Designing a minibinder against a mussel C1q domain protein

The target is a C1q domain-containing protein from the zebra mussel, Dreissena polymorpha.

Target sequence: MPPPKPLKRQIPERIAFCAGQSAHHVDNLDVHQTILFDEVFSNVGNAYNPNSGVFRVSVSGYYVMSLVYNAGVKTGGITDRYLEVVSNGVKLGDVIVDSSSSPLASATKVWVFHLQRGTDVWVRTTTFGISPNDVHGHSHTMLTGWLLYDD

Starting binder, 94 residues: MSKKEKEKEYKRLLKEAKRLLRERADNISGEDIENPTEEVVKADEKINRKMKKYLREMKAAGFDELYNEFKKIVDRLVAESKKILKKYKKQQKK

Predicted starting complex, target first:
Amino acid sequence: MPPPKPLKRQIPERIAFCAGQSAHHVDNLDVHQTILFDEVFSNVGNAYNPNSGVFRVSVSGYYVMSLVYNAGVKTGGITDRYLEVVSNGVKLGDVIVDSSSSPLASATKVWVFHLQRGTDVWVRTTTFGISPNDVHGHSHTMLTGWLLYDD
Amino acid sequence: MSKKEKEKEYKRLLKEAKRLLRERADNISGEDIENPTEEVVKADEKINRKMKKYLREMKAAGFDELYNEFKKIVDRLVAESKKILKKYKKQQKK
């Protein structure tokens, strides 16, 4: 009895990026201000544009995306800071940091998004925060994404 | 109010303000702003009434810095709510 033939596998498209910020600290951010992740650690498939802060989806599929948000401490008052991930201006998810209790406060979310080819994805500030809406840079605040499965 | 009573009231109002902002963020997306439903409009109005209530309580208690900070956010969200309502009413004319 001959062994069954192994199924052929298609090599998936290679899309993966990880980027942070070169600046140590960025503050006084306006409402709906795009966050530039200009310090690129990896950018397989050239999907992320560090000059615009935009991830351009070139292959429809399911993407793992992660946002790490680091913000400076705020004593007193409303200490929550908000960033949102948007697809063509429509909110996909957010990260909220409560910056009341340490020199740097950090929060992280990981998502699996279904994204269509031709979609632009970026991170921006929200209507909920006022100054100091800040971002602590270098490797602290980071955006990561990769194609998990294509359609 | 005693010092201890003011401190307790400040913490309560701060907790409620933060909870309402998170509730607003959880319930209303960017798509809701562009294509609002009746449910979104009603939820938004309810949240706005609560925010205004807590602003009055903050002012009455003399928590000026908290009041001013929360008011800036509330004013911005109310302006957004006017856009949502306008879009909803335009959809109903069709």
């Amino acid at each position: 009895m001959p062994p069954p033939k192994p199924l052929k596998r298609q090599i998936p498209e290679r899309i993966a990026f990880c980027a942070g910020q070169s600046a140590h600290h960025v503050d006084n951010l306006d409402v709906h201000q795009t966050i530039l992740f200009d310090e690129v650690f990896s950018n397989v498939g050239n999907a992320y544009n560090p000059n615009s802060g935009v991830f351009r989806v070139s292959v429809s599929g399911y993407y793992v995306m992660s946002l790490v948000y680091n913000a400076g401490v705020k004593t007193g008052g409303i200490t929550d800071r908000y960033l949102e991930v948007v697809s063509n201006g429509v909110k996909l998810g957010d990260v909220i940091v409560d910056s009341s209790s340490s020199p740097l406060a950090s929060a992280t979310k990981v998502w699996v998004f279904h994204l269509q080819r031709g979609t632009d994805v970026w991170v921006r500030t929200t209507t909920f925060g006022i100054s100091p809406n800040d971002v602590h840079g270098h490797s602290h605040t980071m955006l990561t994404g990769w194609l998990l499965y294509d359609d | 109010m005693s010092k201890k009573e003011k401190e307790k009231e400040y913490k309560r109002l701060l907790k409620e303000a933060k909870r309402l902002l998170r509730e607003r963020a959880d319930n209303i997306s960017g798509e809701d702003i562009e294509n609002p439903t009746e449910e979104v409009v009603k939820a938004d109005e309810k949240i706005n009434r609560k925010m205004k209530k807590y602003l009055r309580e903050m002012k009455a208690a003399g928590f000026d810095e908290l009041y001013n900070e929360f008011k800036k956010i509330v004013d911005r969200l109310v302006a957004e709510s006017k856009k949502i309502l306008k879009k909803y009413k335009k959809q109903q004319k069709k």

The site on the target combines strands carrying Asp80, Tyr82, Lys91 and Asp98 with loops carrying Gly77, Ile78 and Phe128. The binder meets it with its first and third helices, and serves as the parent sequence until a variant outscores it. Every structure and binding outcome here comes from prediction, and none from experiment.

Q: What happens if we change the binder's tyrosine 10 to aspartate, lysine 18 to histidine and alanine 25 to leucine?

A: The variant scores far below the parent sequence. In the parent's first helix, Tyr10 hydrogen-bonds to the target's Gly77 backbone, Lys18 forms salt bridges with target Asp80 and Asp98, and Ala25 rests on target Phe128. The variant yields no reliable pose, so we cannot say what replaces these contacts.

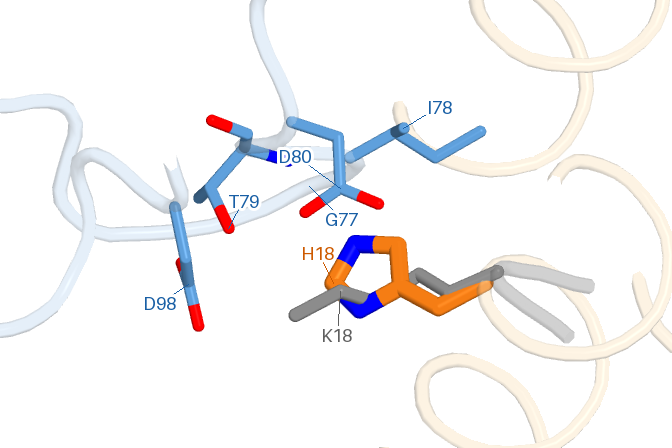
Lysine 18 to histidine near target Asp80 and Asp98, with the old side chain gray, the new one orange and target residues blue. In every panel, a dashed line is a polar contact in that particular model; some don't hold up in repeat predictions, and the text doesn't count them.

Q: How about leucine 21 to isoleucine, aspartate 26 to glutamate and isoleucine 28 to tyrosine, all in the first helix?

A: These mutations are predicted to improve binding, and the variant becomes the parent sequence. Leu21 packs against target Ile78; Ile21 also reaches target Tyr82 and Phe128, so its branched shape may suit this hydrophobic patch. Positions 26 and 28 make no lasting contact, but across the binder Glu80 gains a hydrogen bond to target Thr127. No mutation can be credited alone.

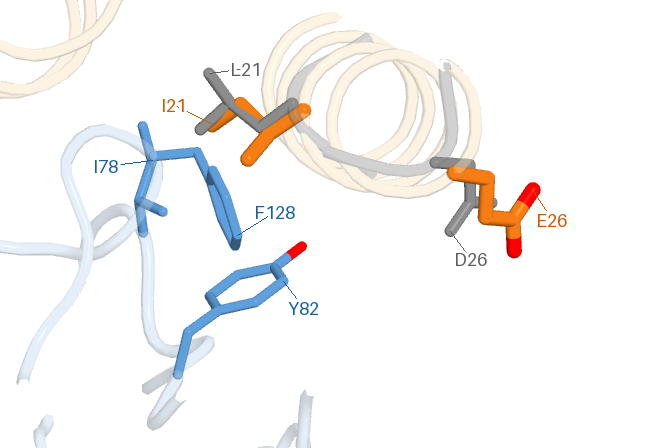
Leucine 21 to isoleucine and aspartate 26 to glutamate, with target Ile78, Tyr82 and Phe128.

Q: Suppose we change lysine 18 to glutamate and, in the following loop, glycine 30 to aspartate?

A: The result scores below the parent. Glu18 finds hydrogen bonds to the target's backbone, but gives up the salt bridges and brings negative charge close to target Asp80, where repulsion is likely. Position 30 only grazes the target either way.

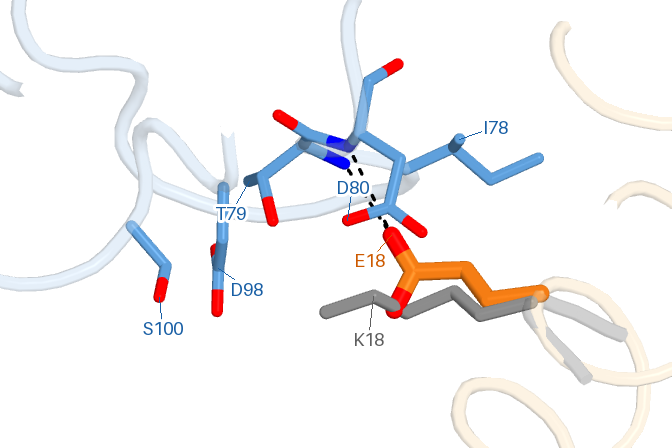
Lysine 18 to glutamate, with target Thr79, Asp80 and Asp98.

Q: What do tyrosine 10 to phenylalanine and alanine 25 to glutamine do?

A: They are predicted to impair binding greatly. Lacking the hydroxyl, Phe10 cannot hydrogen-bond to target Gly77. Gln25 gains a hydrogen bond to target Asp94 but loses the one from its backbone to target Lys91, perhaps because a larger side chain shifts the helix.

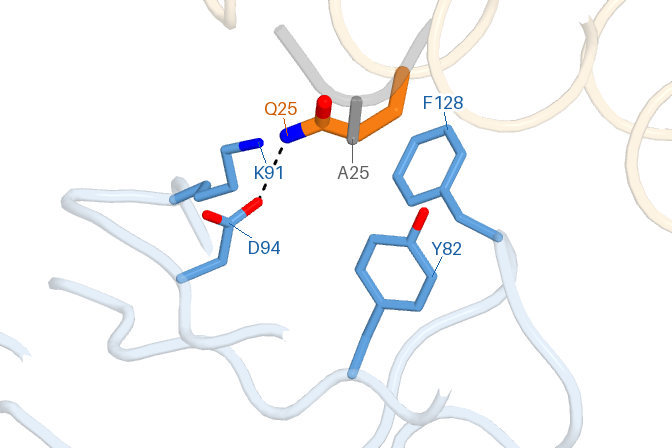
Alanine 25 to glutamine, with target Lys91, Asp94 and Phe128.

Q: And lysine 18 to leucine, serine 29 to proline and leucine 66 to tyrosine?

A: This variant falls far below the parent. Leu18 lies against target Ile78 and Asp80 but has no charge to offer the aspartates. In the loop, Pro29 loses serine's faint contact with target Lys91, and in the third helix Tyr66 meets target Gly77 instead of Ile78. Any of these could contribute.

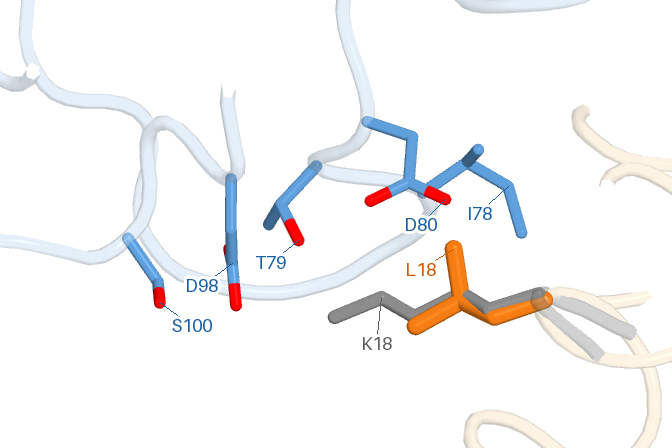
Lysine 18 to leucine, with target Ile78, Asp80 and Asp98.

Q: Where do lysine 18 to asparagine and alanine 25 to methionine take us?

A: Far below the parent sequence. Short, neutral Asn18 forms no salt bridge and scarcely reaches the target. Met25 spreads over target Tyr82, Asp94, Ile96 and Phe128, yet loses the backbone bond to target Lys91. Wider contact need not make a better design.

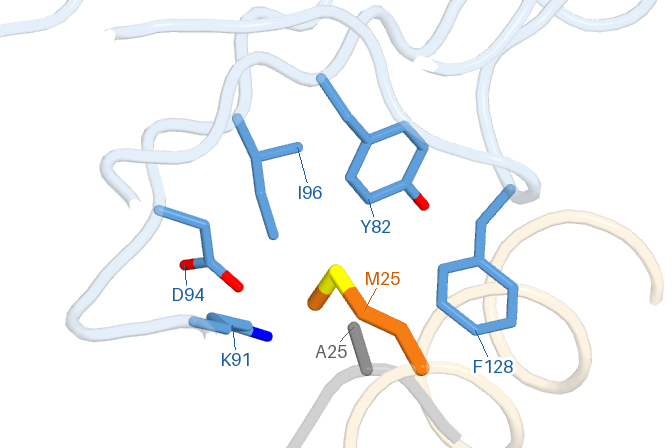
Alanine 25 to methionine, with target Tyr82, Asp94, Ile96 and Phe128.

Q: What if we change leucine 14 to asparagine, arginine 22 to glutamine and leucine 77 to serine?

A: Predicted binding is impaired. In the first helix, Asn14 trades packing on target Gly77 and Ile78 for a hydrogen bond to the Gly77 backbone, and Gln22 loses arginine's salt bridge to target Asp80. In the third, Ser77 no longer reaches target Thr127 and Phe128. Both charge pairing and hydrophobic cover appear to suffer.

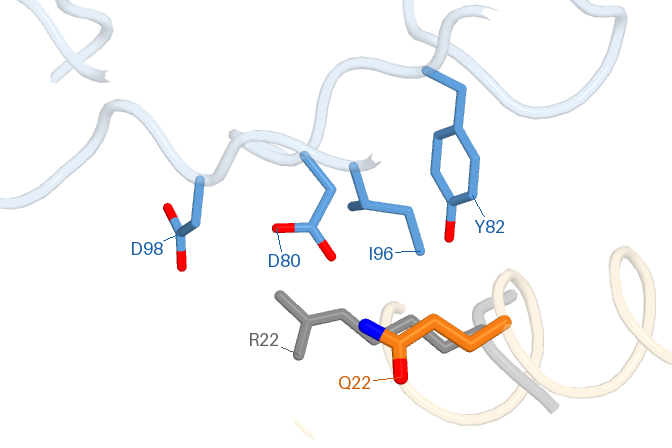
Arginine 22 to glutamine, with target Asp80, Tyr82 and Ile96.

Q: In the loop, what comes of serine 29 to threonine and glutamate 31 to methionine?

A: The pair scores above the parent and is carried forward. Thr29 brushes target Leu92 as well as Lys91, and Met31 skims target Gly89 to Lys91, where glutamate had no stable contact. The binder's Ile33 gains a backbone-to-backbone hydrogen bond with target Gly89, and Ala25 now packs on target Tyr82. The benefit may be indirect, through how the loop settles against the strand.

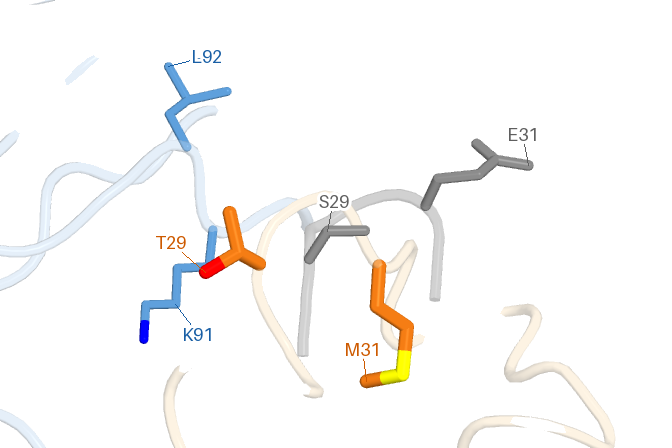
Glutamate 31 to methionine and serine 29 to threonine, with target Lys91 and Leu92.

Q: In the third helix, how do arginine 76 to serine and glutamate 80 to lysine fare?

A: They score below the new parent. Long Arg76 packs on target Val31 and hydrogen-bonds to the backbone of target Thr127 and Gly129, while the binder's Glu80 also bonds to that threonine. Ser76 and Lys80 make only glancing contact, which probably loosens the hold on this loop.

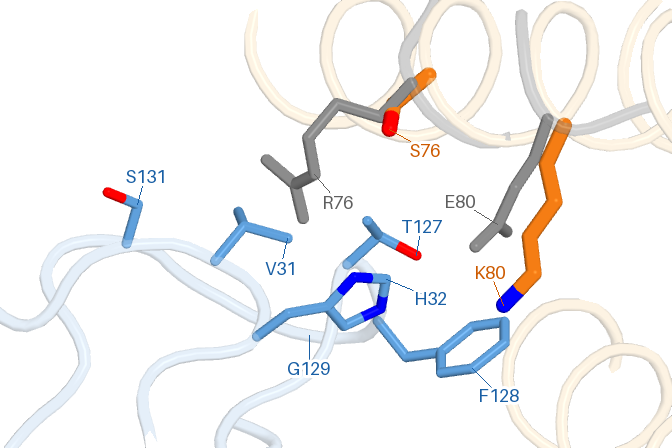
Arginine 76 to serine and glutamate 80 to lysine, with target Val31, Thr127 and Gly129.

Q: What about arginine 22 to lysine and aspartate 32 to glutamate?

A: The predicted impairment of binding is large, although both charges are preserved. Lys22 still packs on target Ile96 but loses the salt bridge to target Asp80, suggesting that arginine's reach and forked tip matter. Glu32 loses aspartate's light contact with target Gly89 and Val90, and the neighbouring backbone bond from Ile33 disappears too.

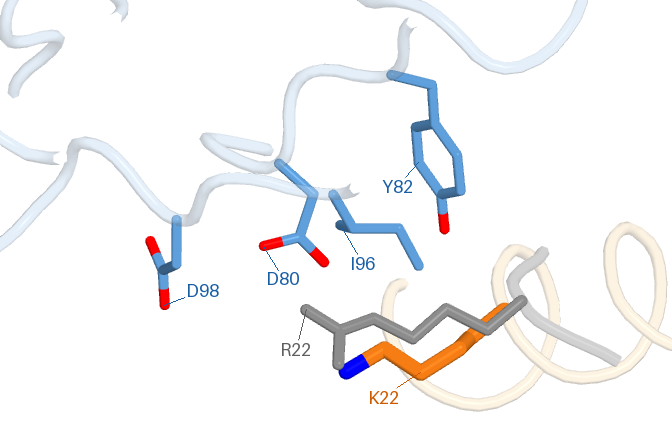
Arginine 22 to lysine, with target Asp80, Tyr82 and Ile96.

Q: Further along the loop, what follows from isoleucine 33 to glutamine and glutamate 34 to asparagine?

A: Binding is predicted to improve, and this becomes the parent sequence. Gln33 keeps the backbone bond to target Gly89 but sheds isoleucine's packing there, while Asn34 comes just within reach of that glycine. These small differences do not explain the gain.

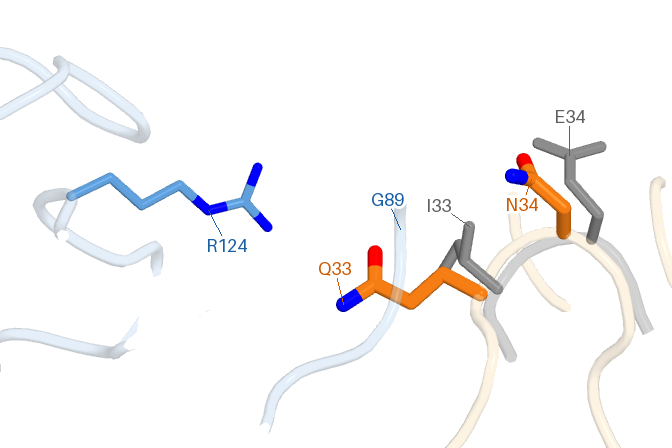
Isoleucine 33 to glutamine and glutamate 34 to asparagine, with target Gly89 and Arg124.

Q: Suppose we try leucine 14 to glutamine, aspartate 32 to methionine and leucine 77 to isoleucine?

A: The variant scores below its parent. Gln14, like asparagine earlier, swaps hydrophobic packing for a bond to the target's Gly77 backbone. Met32 leaves target Val90, and Ile77 keeps target Phe128 but not Thr127. The binder also loses Lys18's salt bridge to target Asp80 and Gly30's backbone bond to target Lys91, so the cost may be spread widely.

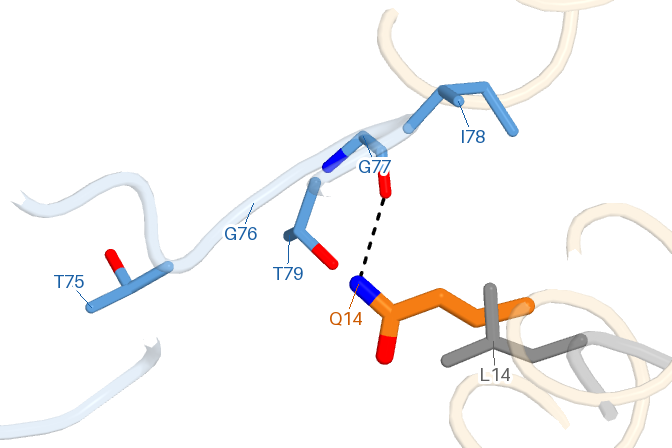
Leucine 14 to glutamine, with target Gly77 and Ile78.

Q: What is the effect of glutamate 26 to glutamine, aspartate 32 to glutamine and glutamate 80 to leucine?

A: Together they are predicted to impair binding. Position 26 stays out of contact. Gln32 adds a hydrogen bond to the target's Lys91 backbone, but the binder's Gly30 and Gln33 lose their backbone bonds to that strand, which may be a poor exchange. Leu80 cannot replace glutamate's hydrogen bond to target Thr127.

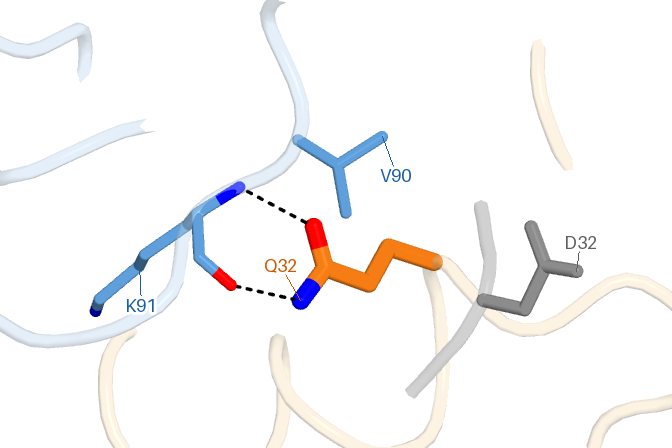
Aspartate 32 to glutamine, with target Val90 and Lys91 and the old binder laid onto the new pose.

Q: How does the design respond to arginine 22 to tyrosine and alanine 25 to valine?

A: It scores far below the parent. Tyr22 forfeits the salt bridge to target Asp80 and only skims target Tyr82 and Ile96. Val25 keeps alanine's contacts, so the evidence points more toward position 22, though the binder's Glu69 also loses its salt bridge to target Lys74.

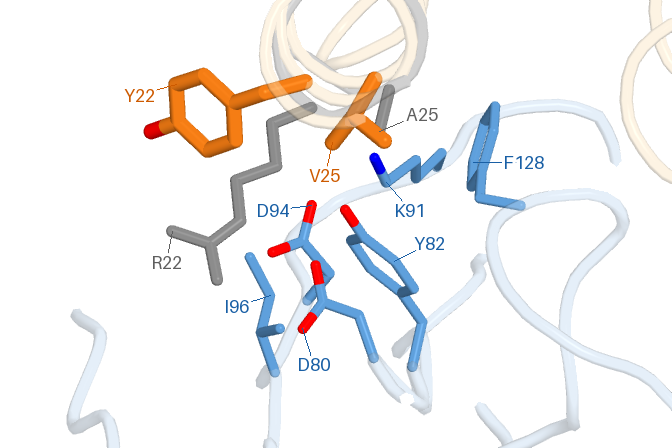
Alanine 25 to valine and arginine 22 to tyrosine, with target Asp80, Tyr82, Ile96 and Phe128.

Q: What happens with leucine 66 to arginine, phenylalanine 70 to histidine and isoleucine 73 to threonine?

A: The score drops below the parent's. All three original third-helix residues pack around target Ile78. Arg66 leaves the interface, His70 shifts to target Gly77, and Thr73 keeps target Ile78 but loses Gly129. More polar side chains probably shelter that isoleucine less well.

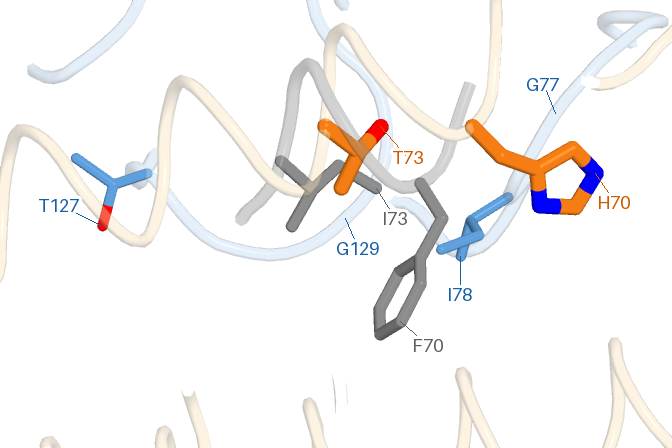
Isoleucine 73 to threonine and phenylalanine 70 to histidine, with target Gly77, Ile78 and Gly129.

The best design is thus the variant that introduces Gln33 and Asn34, inheriting Ile21, Glu26, Tyr28, Thr29 and Met31. It scores far above the starting binder, and its interface is confidently predicted.

Final sequence: MSKKEKEKEYKRLLKEAKRLIRERAENYTGMDQNNPTEEVVKADEKINRKMKKYLREMKAAGFDELYNEFKKIVDRLVAESKKILKKYKKQQKK

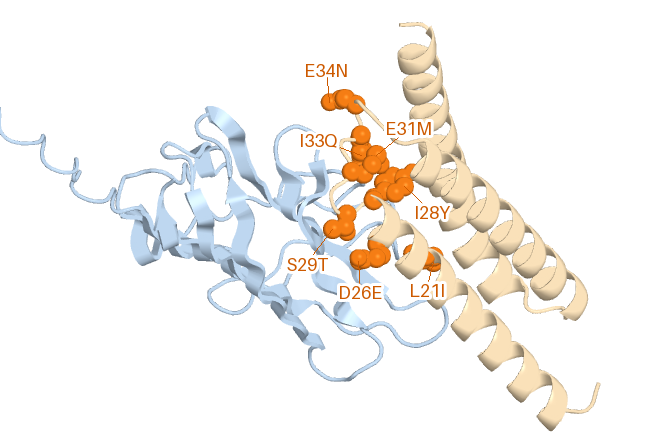
The final complex, with the target pale blue, the binder pale orange and side chains that differ from the start as orange spheres.

What, then, does this target want? Because mutations always come in groups, each position's role is an inference. The predictions favor positive charge facing target Asp80 and Asp98, from the binder's Lys18 and specifically arginine at 22. They favor hydrophobic side chains at binder positions 14, 66, 70 and 73 around target Ile78, and Ile21, Tyr28 and Leu77 against target Phe128, with a small alanine at 25. At the edges, binder Glu69 pairs with target Lys74, Arg76 and Glu80 hold the target's Thr127 loop, and a binder loop retaining Asp32 bonds through its backbone to target Gly89 and Lys91.

The predictions argue against removing or reversing the charges at binder positions 18 and 22, enlarging position 25, putting polar residues around target Ile78, and buying a new side-chain contact at the expense of the loop's backbone hydrogen bonds.